Client: What is the target, and where does the binder sit?

Consultant: It is an Ig-like domain of human alpha-protein kinase 3. A 90-residue helical minibinder lies across its strands and neighbouring loops.

Client: The target sequence is: PLFETTLKSRSVSEDSDVRFTCIVTGYPEPEVTWYKDDTELDRYCGLPKYEITHQGNRHTLQLYRCREEDAAIYQASAQNSKGIVSCSGVLE

The starting binder is: MSEFKRKSARVVERMINSIPNASDDFAEEVYDVIDYLIRRLKKMGDFKLAKIVEKLLKRVKRVLKKPPSEETKKELYKILKELKEALESN

What meets what?

Consultant: The binder's first helix faces target Asp38, Gln75 and Ser86. Its second crosses target Ile73, Ser88 and Val90. All structures and outcomes here are computed predictions, not measurements.

Client: Binder Glu29 hydrogen-bonds to target Ser88, Asp32 to target Ser9, and Tyr36 packs against target Ala72, Ile73 and Val90. True or false: E29L+D32Q+Y36A would boost affinity.

Consultant: False; predicted affinity goes down. Gln32 keeps its bond, but Leu29 only packs against Ser88 and Ala36 scarcely reaches Val90. Lost bonding and ring packing may both contribute.

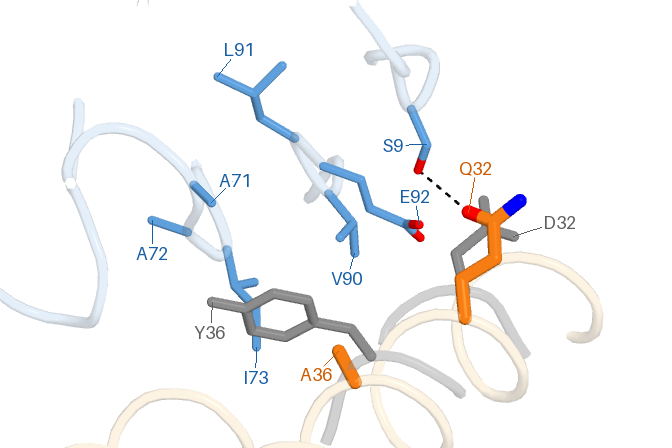
Y36A and D32Q near target Ser9, Ile73 and Val90, with old side chains gray, new ones orange and target residues blue. These views use one predicted model apiece and draw its polar contacts as dashes; the text goes by what most predictions agree on, which may be fewer bonds.

Client: Binder Val33 rests on target Ile73. What's the outcome of V33L?

Consultant: A large predicted reduction, with no reliable placement of the binder. Leucine is also hydrophobic but reaches farther, so space here is probably tight.

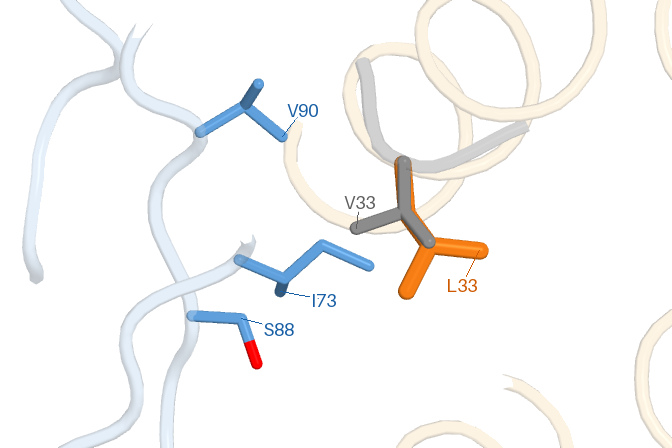
V33L beside target Ile73, Ser88 and Val90.

Client: Binder Arg14 lies against target Tyr35, Gln75 and Ser86, Asp32 bonds to target Ser9, and Arg39 pairs with target Glu92. Is R14N+D32N+R39Q less sticky?

Consultant: Yes, less sticky in the prediction. Asn32 and Gln39 still hydrogen-bond to those partners, while Asn14 only grazes Gln75 and Ser86. Arginine's lost reach is a plausible cause, though not isolated.

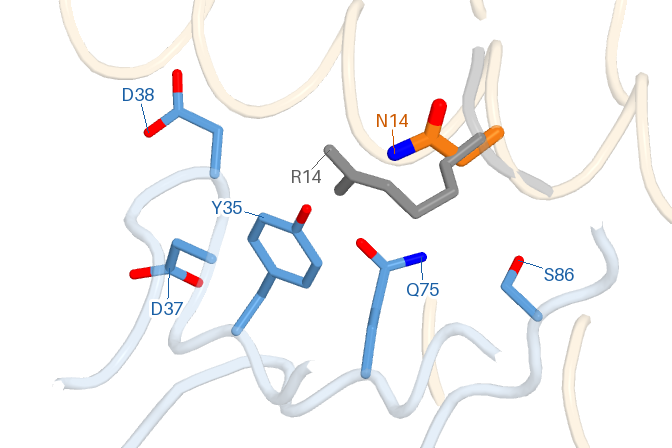
R14N near target Tyr35, Gln75 and Ser86.

Client: Besides Arg14 and Val33, the binder has Met15, brushing target Gln75 and Ser88. True or false: R14K+M15S+V33F would boost affinity.

Consultant: False; predicted affinity falls sharply, and the binding arrangement is uncertain. Phenylalanine may crowd Ile73, as leucine seemed to, but any of these swaps could contribute.

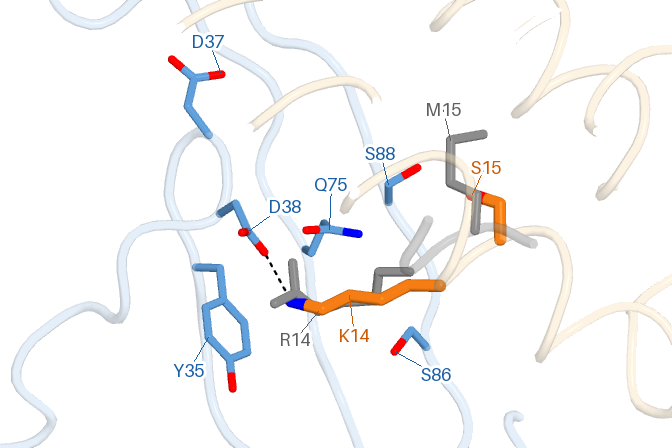
R14K and M15S near target Gln75, Ser86 and Ser88.

Client: Binder Asn21, in a loop, packs against target Val85. What does N21K do?

Consultant: It improves predicted binding and becomes the best design so far. Lys21 only skims target Pro1, Leu2, Lys82 and Val85, which explains little. Elsewhere, binder Arg14 gains a salt bridge to target Asp38, and binder Val11 and Leu37 pack against target Gln75 and Ile73 respectively, so the binder may seat better.

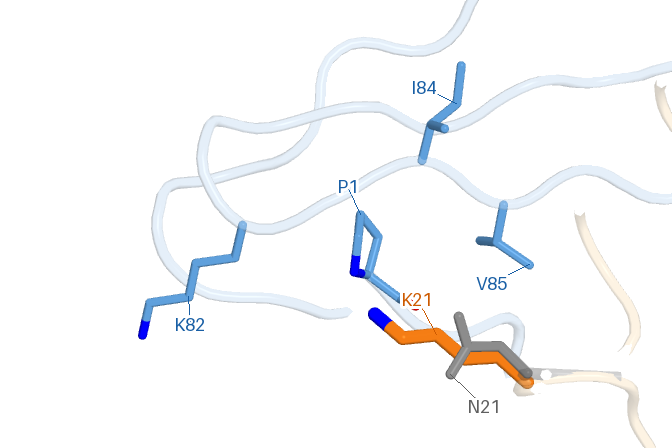
N21K near target Pro1, Lys82 and Val85.

Client: Binder Asp32 touches and hydrogen-bonds to target Ser9. Does D32A make it less sticky?

Consultant: No, about equally sticky in the model. Alanine just brushes target Ser9 and Val90, suggesting that this bond is dispensable.

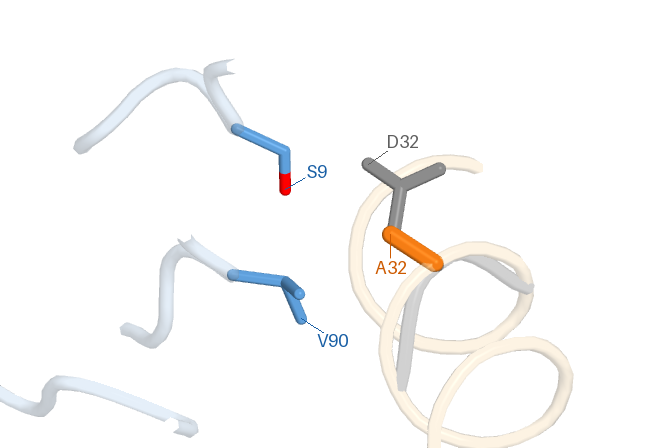
D32A beside target Ser9 and Val90.

Client: True or false: D32S, at that same Ser9 contact, would boost affinity.

Consultant: False; predicted affinity stays level. Serine keeps the hydrogen bond without the charge, so neither seems to add much. Asp32 stays.

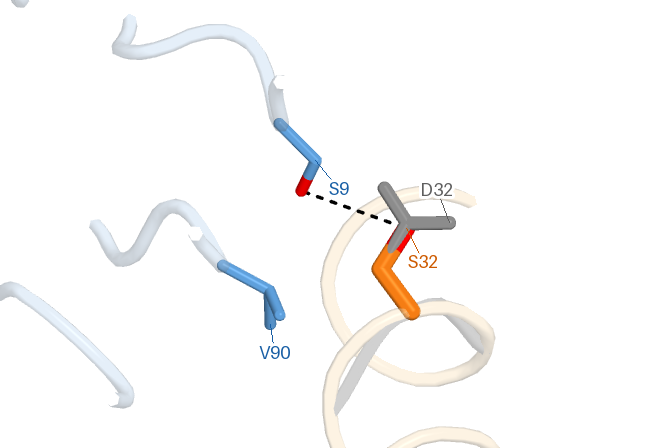
D32S beside target Ser9 and Val90.

Client: Binder Tyr36 covers target Ile73 and Val90, while Arg39 and Lys43 pair with target Glu92 and Glu68. What's the outcome of Y36Q+R39E+K43L?

Consultant: No meaningful predicted shift, so the mutant is not kept. Gln36 still packs against Ile73 and Val90. Both salt bridges vanish, but one forms between binder Arg40 and target Asp37, perhaps compensating.

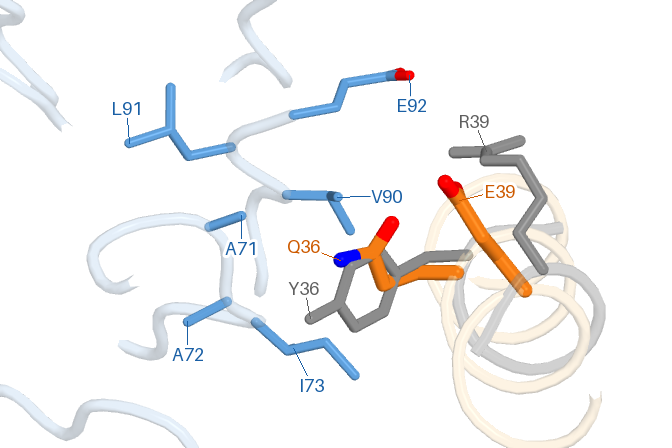
Y36Q and R39E near target Ile73, Val90 and Glu92.

Client: Binder Arg10 and Arg14 both pair with target Asp38, and Met15 grazes target Gln75. Is R10K+R14W+M15L less sticky?

Consultant: Yes, far less by prediction, with no trustworthy docking. Tryptophan cannot replace arginine's salt bridge and may fit poorly, though the other swaps could matter too.

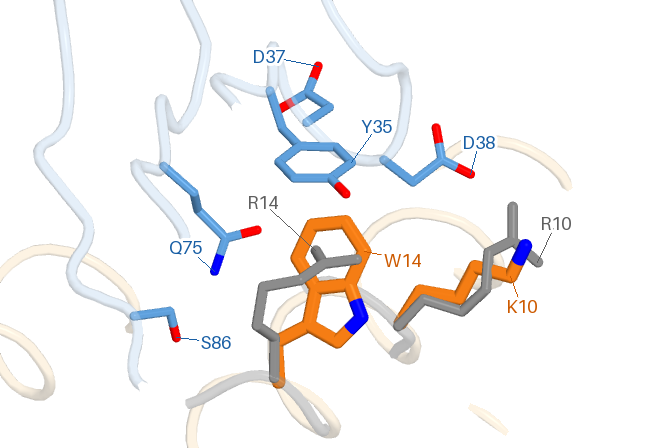
R14W and R10K near target Tyr35, Asp38 and Gln75.

Client: Binder Ser18 hydrogen-bonds to target Ser86, Asp25 engages target Thr6 and Lys8, and Ala27 has no steady contact. True or false: S18E+D25N+A27I would boost affinity.

Consultant: False; predicted affinity drops steeply. Glu18 still bonds to Ser86, but Asn25 loses the Lys8 salt bridge, and binder Val11 and Arg14 lose contacts with target Gln75. The larger residue at 18 may displace the first helix.

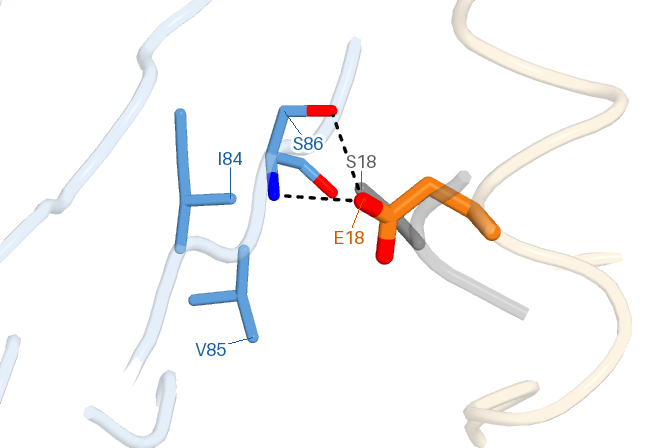
S18E beside target Ile84, Val85 and Ser86.

Client: Binder Val11 nestles against target Asp37, Ile73 and Gln75, with Arg14 and Met15 also at Gln75. What comes of V11L+R14F+M15L?

Consultant: A large predicted reduction, and no dependable complex to inspect. Phenylalanine lacks arginine's charge and hydrogen bonding, and Leu11 may be too long; their effects cannot be separated.

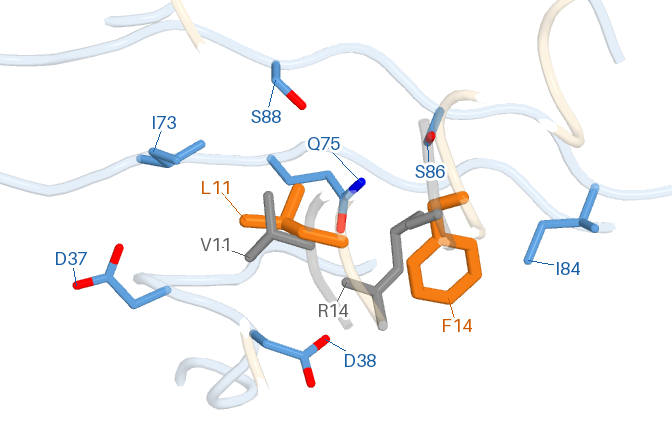
R14F and V11L near target Asp38, Ile73 and Gln75.

Client: Binder Tyr36 bonds to the backbone of target Ala71 and packs against target Ala72, Ile73, Val90 and Glu92. Is Y36H less sticky?

Consultant: No, it is predicted to be stickier, and is now the best design so far. Histidine drops the Ala71 bond but still covers Ala72, Ile73 and Val90. Binder Arg40 pairs with target Asp37, and binder Asp35 no longer sits close to the like-charged Glu92. The smaller ring probably allows a better fit.

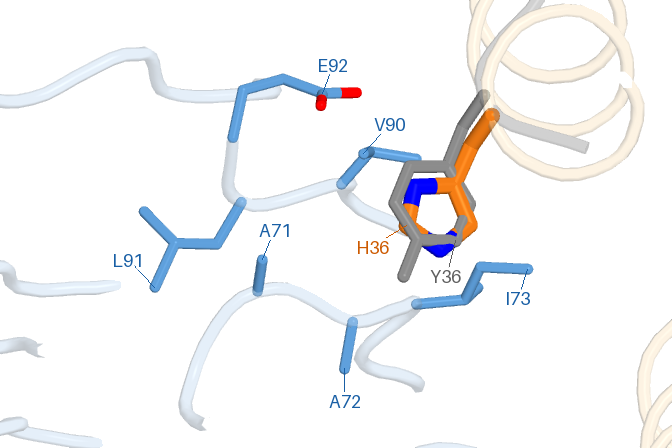
Y36H near target Ala72, Ile73, Val90 and Glu92.

Client: Binder Glu29 packs against target Cys87 and bonds to target Ser88; Glu3 and Lys51 make no steady contact. True or false: E3L+E29Q+K51R would boost affinity.

Consultant: True, predicted affinity goes up, making this mutant the best design so far. Gln29 keeps the Cys87 packing and the bond to Ser88's backbone, while Leu3 and Arg51 stay off the target. A neutral amide may be easier to bury than a charge, but no single swap can be credited.

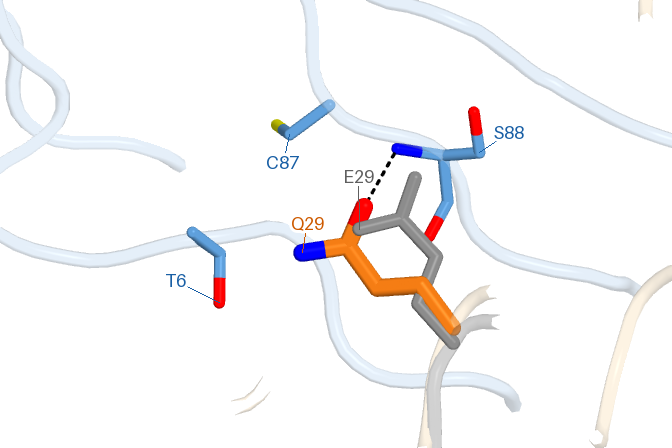
E29Q near target Thr6, Cys87 and Ser88.

Client: Binder Lys43 forms a salt bridge with target Glu68. What's the outcome of K43E?

Consultant: A large predicted reduction. Glu43 finds no steady partner, and binder Asp25 loses its bridge to target Lys8. Leucine was tolerated here in an earlier combination, so repulsion from Glu68 may matter more than the missing bridge.

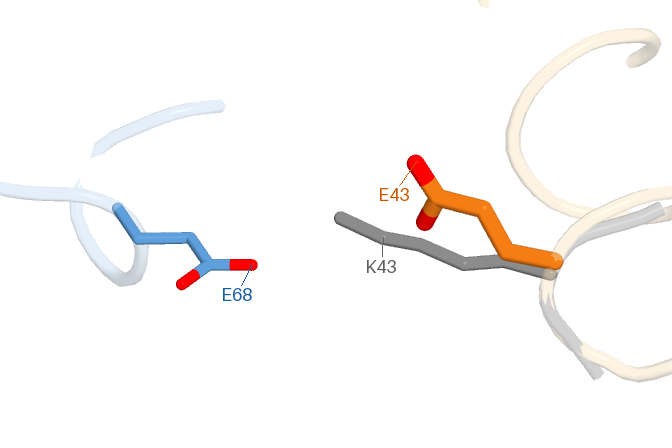
K43E with target Glu68.

Client: Does D32L, replacing the binder's aspartate at target Ser9, make it less sticky?

Consultant: Yes, less sticky in the model. Leucine makes only glancing contact with target Ser9 and Val90. Since alanine was tolerated, hydrophobic bulk with little to pack against is a likelier cause than the lost bond.

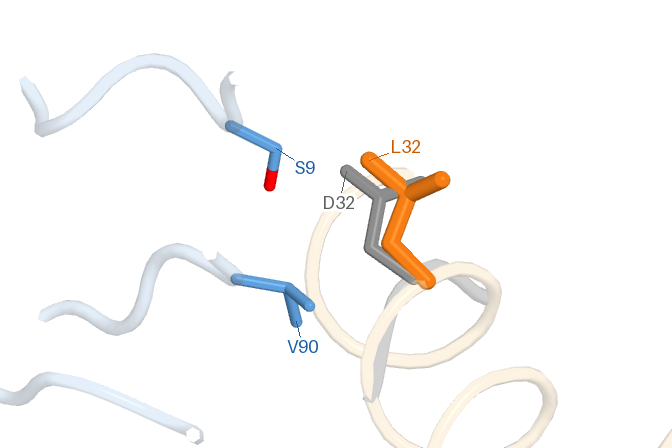
D32L beside target Ser9 and Val90.

Client: Binder Val11 packs against target Asp37, Asp38, Ile73 and Gln75, Gln29 bonds to target Ser88, and Asp32 to target Ser9. True or false: V11A+Q29D+D32E would boost affinity.

Consultant: False; predicted affinity goes far down. Ala11 keeps only a backbone bond to Gln75, Asp29 hardly reaches Ser88, and Glu32 touches Ser9 without bonding. Shortening positions 11 and 29 probably leaves gaps.

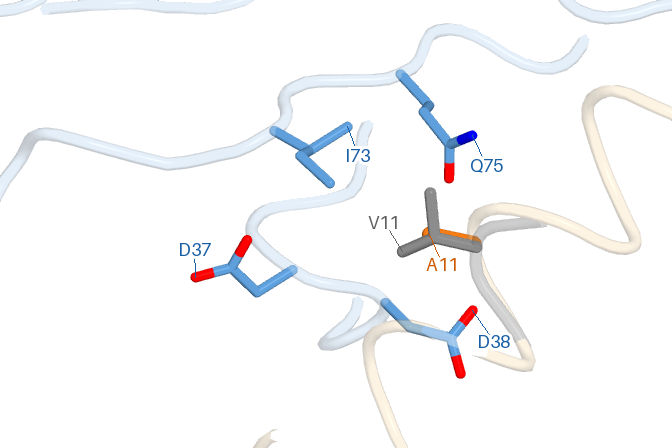
V11A near target Asp37, Asp38, Ile73 and Gln75.

Client: Binder Lys7 bonds to target Thr39, Ser18 to target Ser86, and Met15 brushes target Gln75. What does K7E+M15I+S18H do?

Consultant: It greatly reduces predicted binding. His18 adds packing against target Ile84 and Val85, and Ile15 remains marginal, but binder Val11 loses Gln75. Glu7 now lies against target Asp38. Like-charge repulsion and bulk at 18 are both suspects.

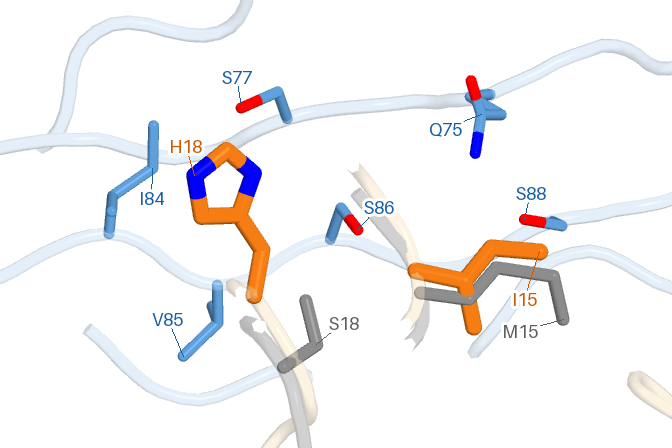
S18H and M15I near target Gln75, Val85 and Ser86.

Client: Binder Arg14, Asp25 and Arg40 pair with target Asp38, Lys8 and Asp37 respectively. Is R14S+D25G+R40Q less sticky?

Consultant: Yes, much less, as predicted by the model. Ser14 keeps only a hydrogen bond to target Gln75, while Gly25 and Gln40 lose steady contact. The missing salt bridges and arginine packing probably add up.

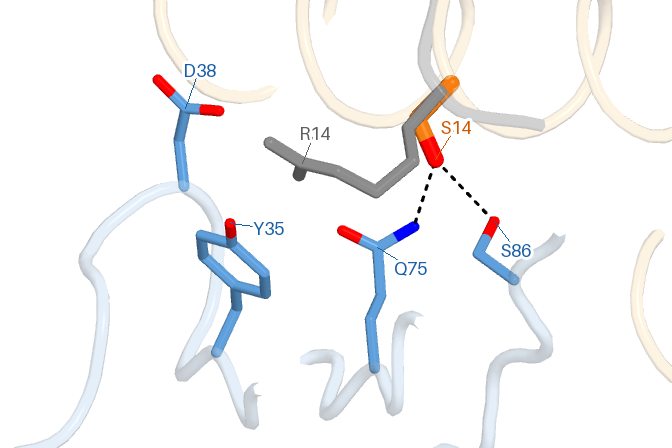
R14S near target Tyr35, Asp38, Gln75 and Ser86.

Client: Binder Leu37 packs against target Ile73. True or false: L37W would boost affinity.

Consultant: False; predicted affinity goes down. Tryptophan still touches just Ile73, and binder Ser18 loses packing against target Ser86. The large ring may nudge the binder out of position.

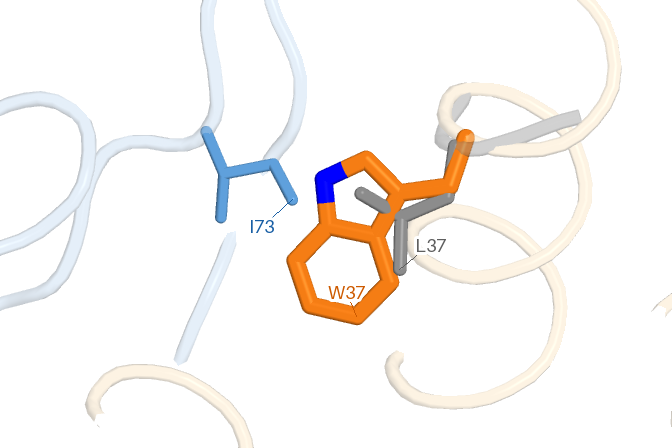
L37W beside target Ile73.

Client: Which design is best overall?

Consultant: The one carrying E3L+N21K+E29Q+Y36H+K51R. It is predicted to bind far better than the start, with a confidently modelled interface. Its sequence is: MSLFKRKSARVVERMINSIPKASDDFAEQVYDVIDHLIRRLKKMGDFKLARIVEKLLKRVKRVLKKPPSEETKKELYKILKELKEALESN

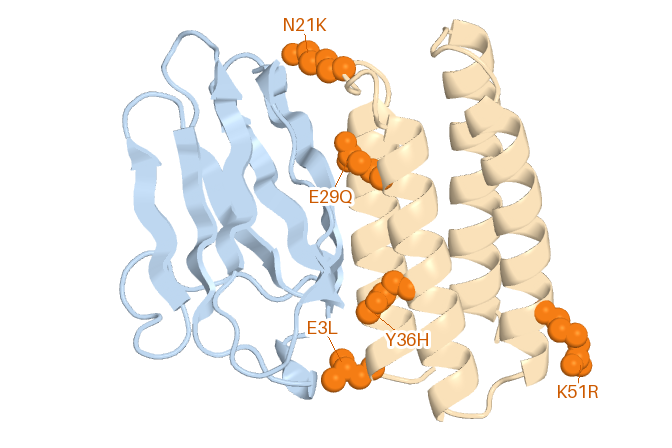
The final complex, with the target pale blue, the binder pale orange and side chains that differ from the start as orange spheres.

Client: What does this target want from a binder?

Consultant: The predictions favor modestly sized side chains around target Ile73: binder Val11, Val33 and Leu37, with His36 extending onto target Val90. Along the first helix, they favor Arg10 and Arg14 facing target Asp38, and a small Ser18 bonding to target Ser86. Every mutant replacing Arg14 fared worse, although each included other swaps.

Around that core, they favor binder Lys21 near target Val85, Asp25 at target Lys8, Gln29 at target Ser88, and positive Arg40 and Lys43 opposite target Asp37 and Glu68. Binder position 32 accepts aspartate, serine or alanine. They argue against extra bulk at binder positions 33 and 37, leucine at 32, and a negative charge facing target Glu68.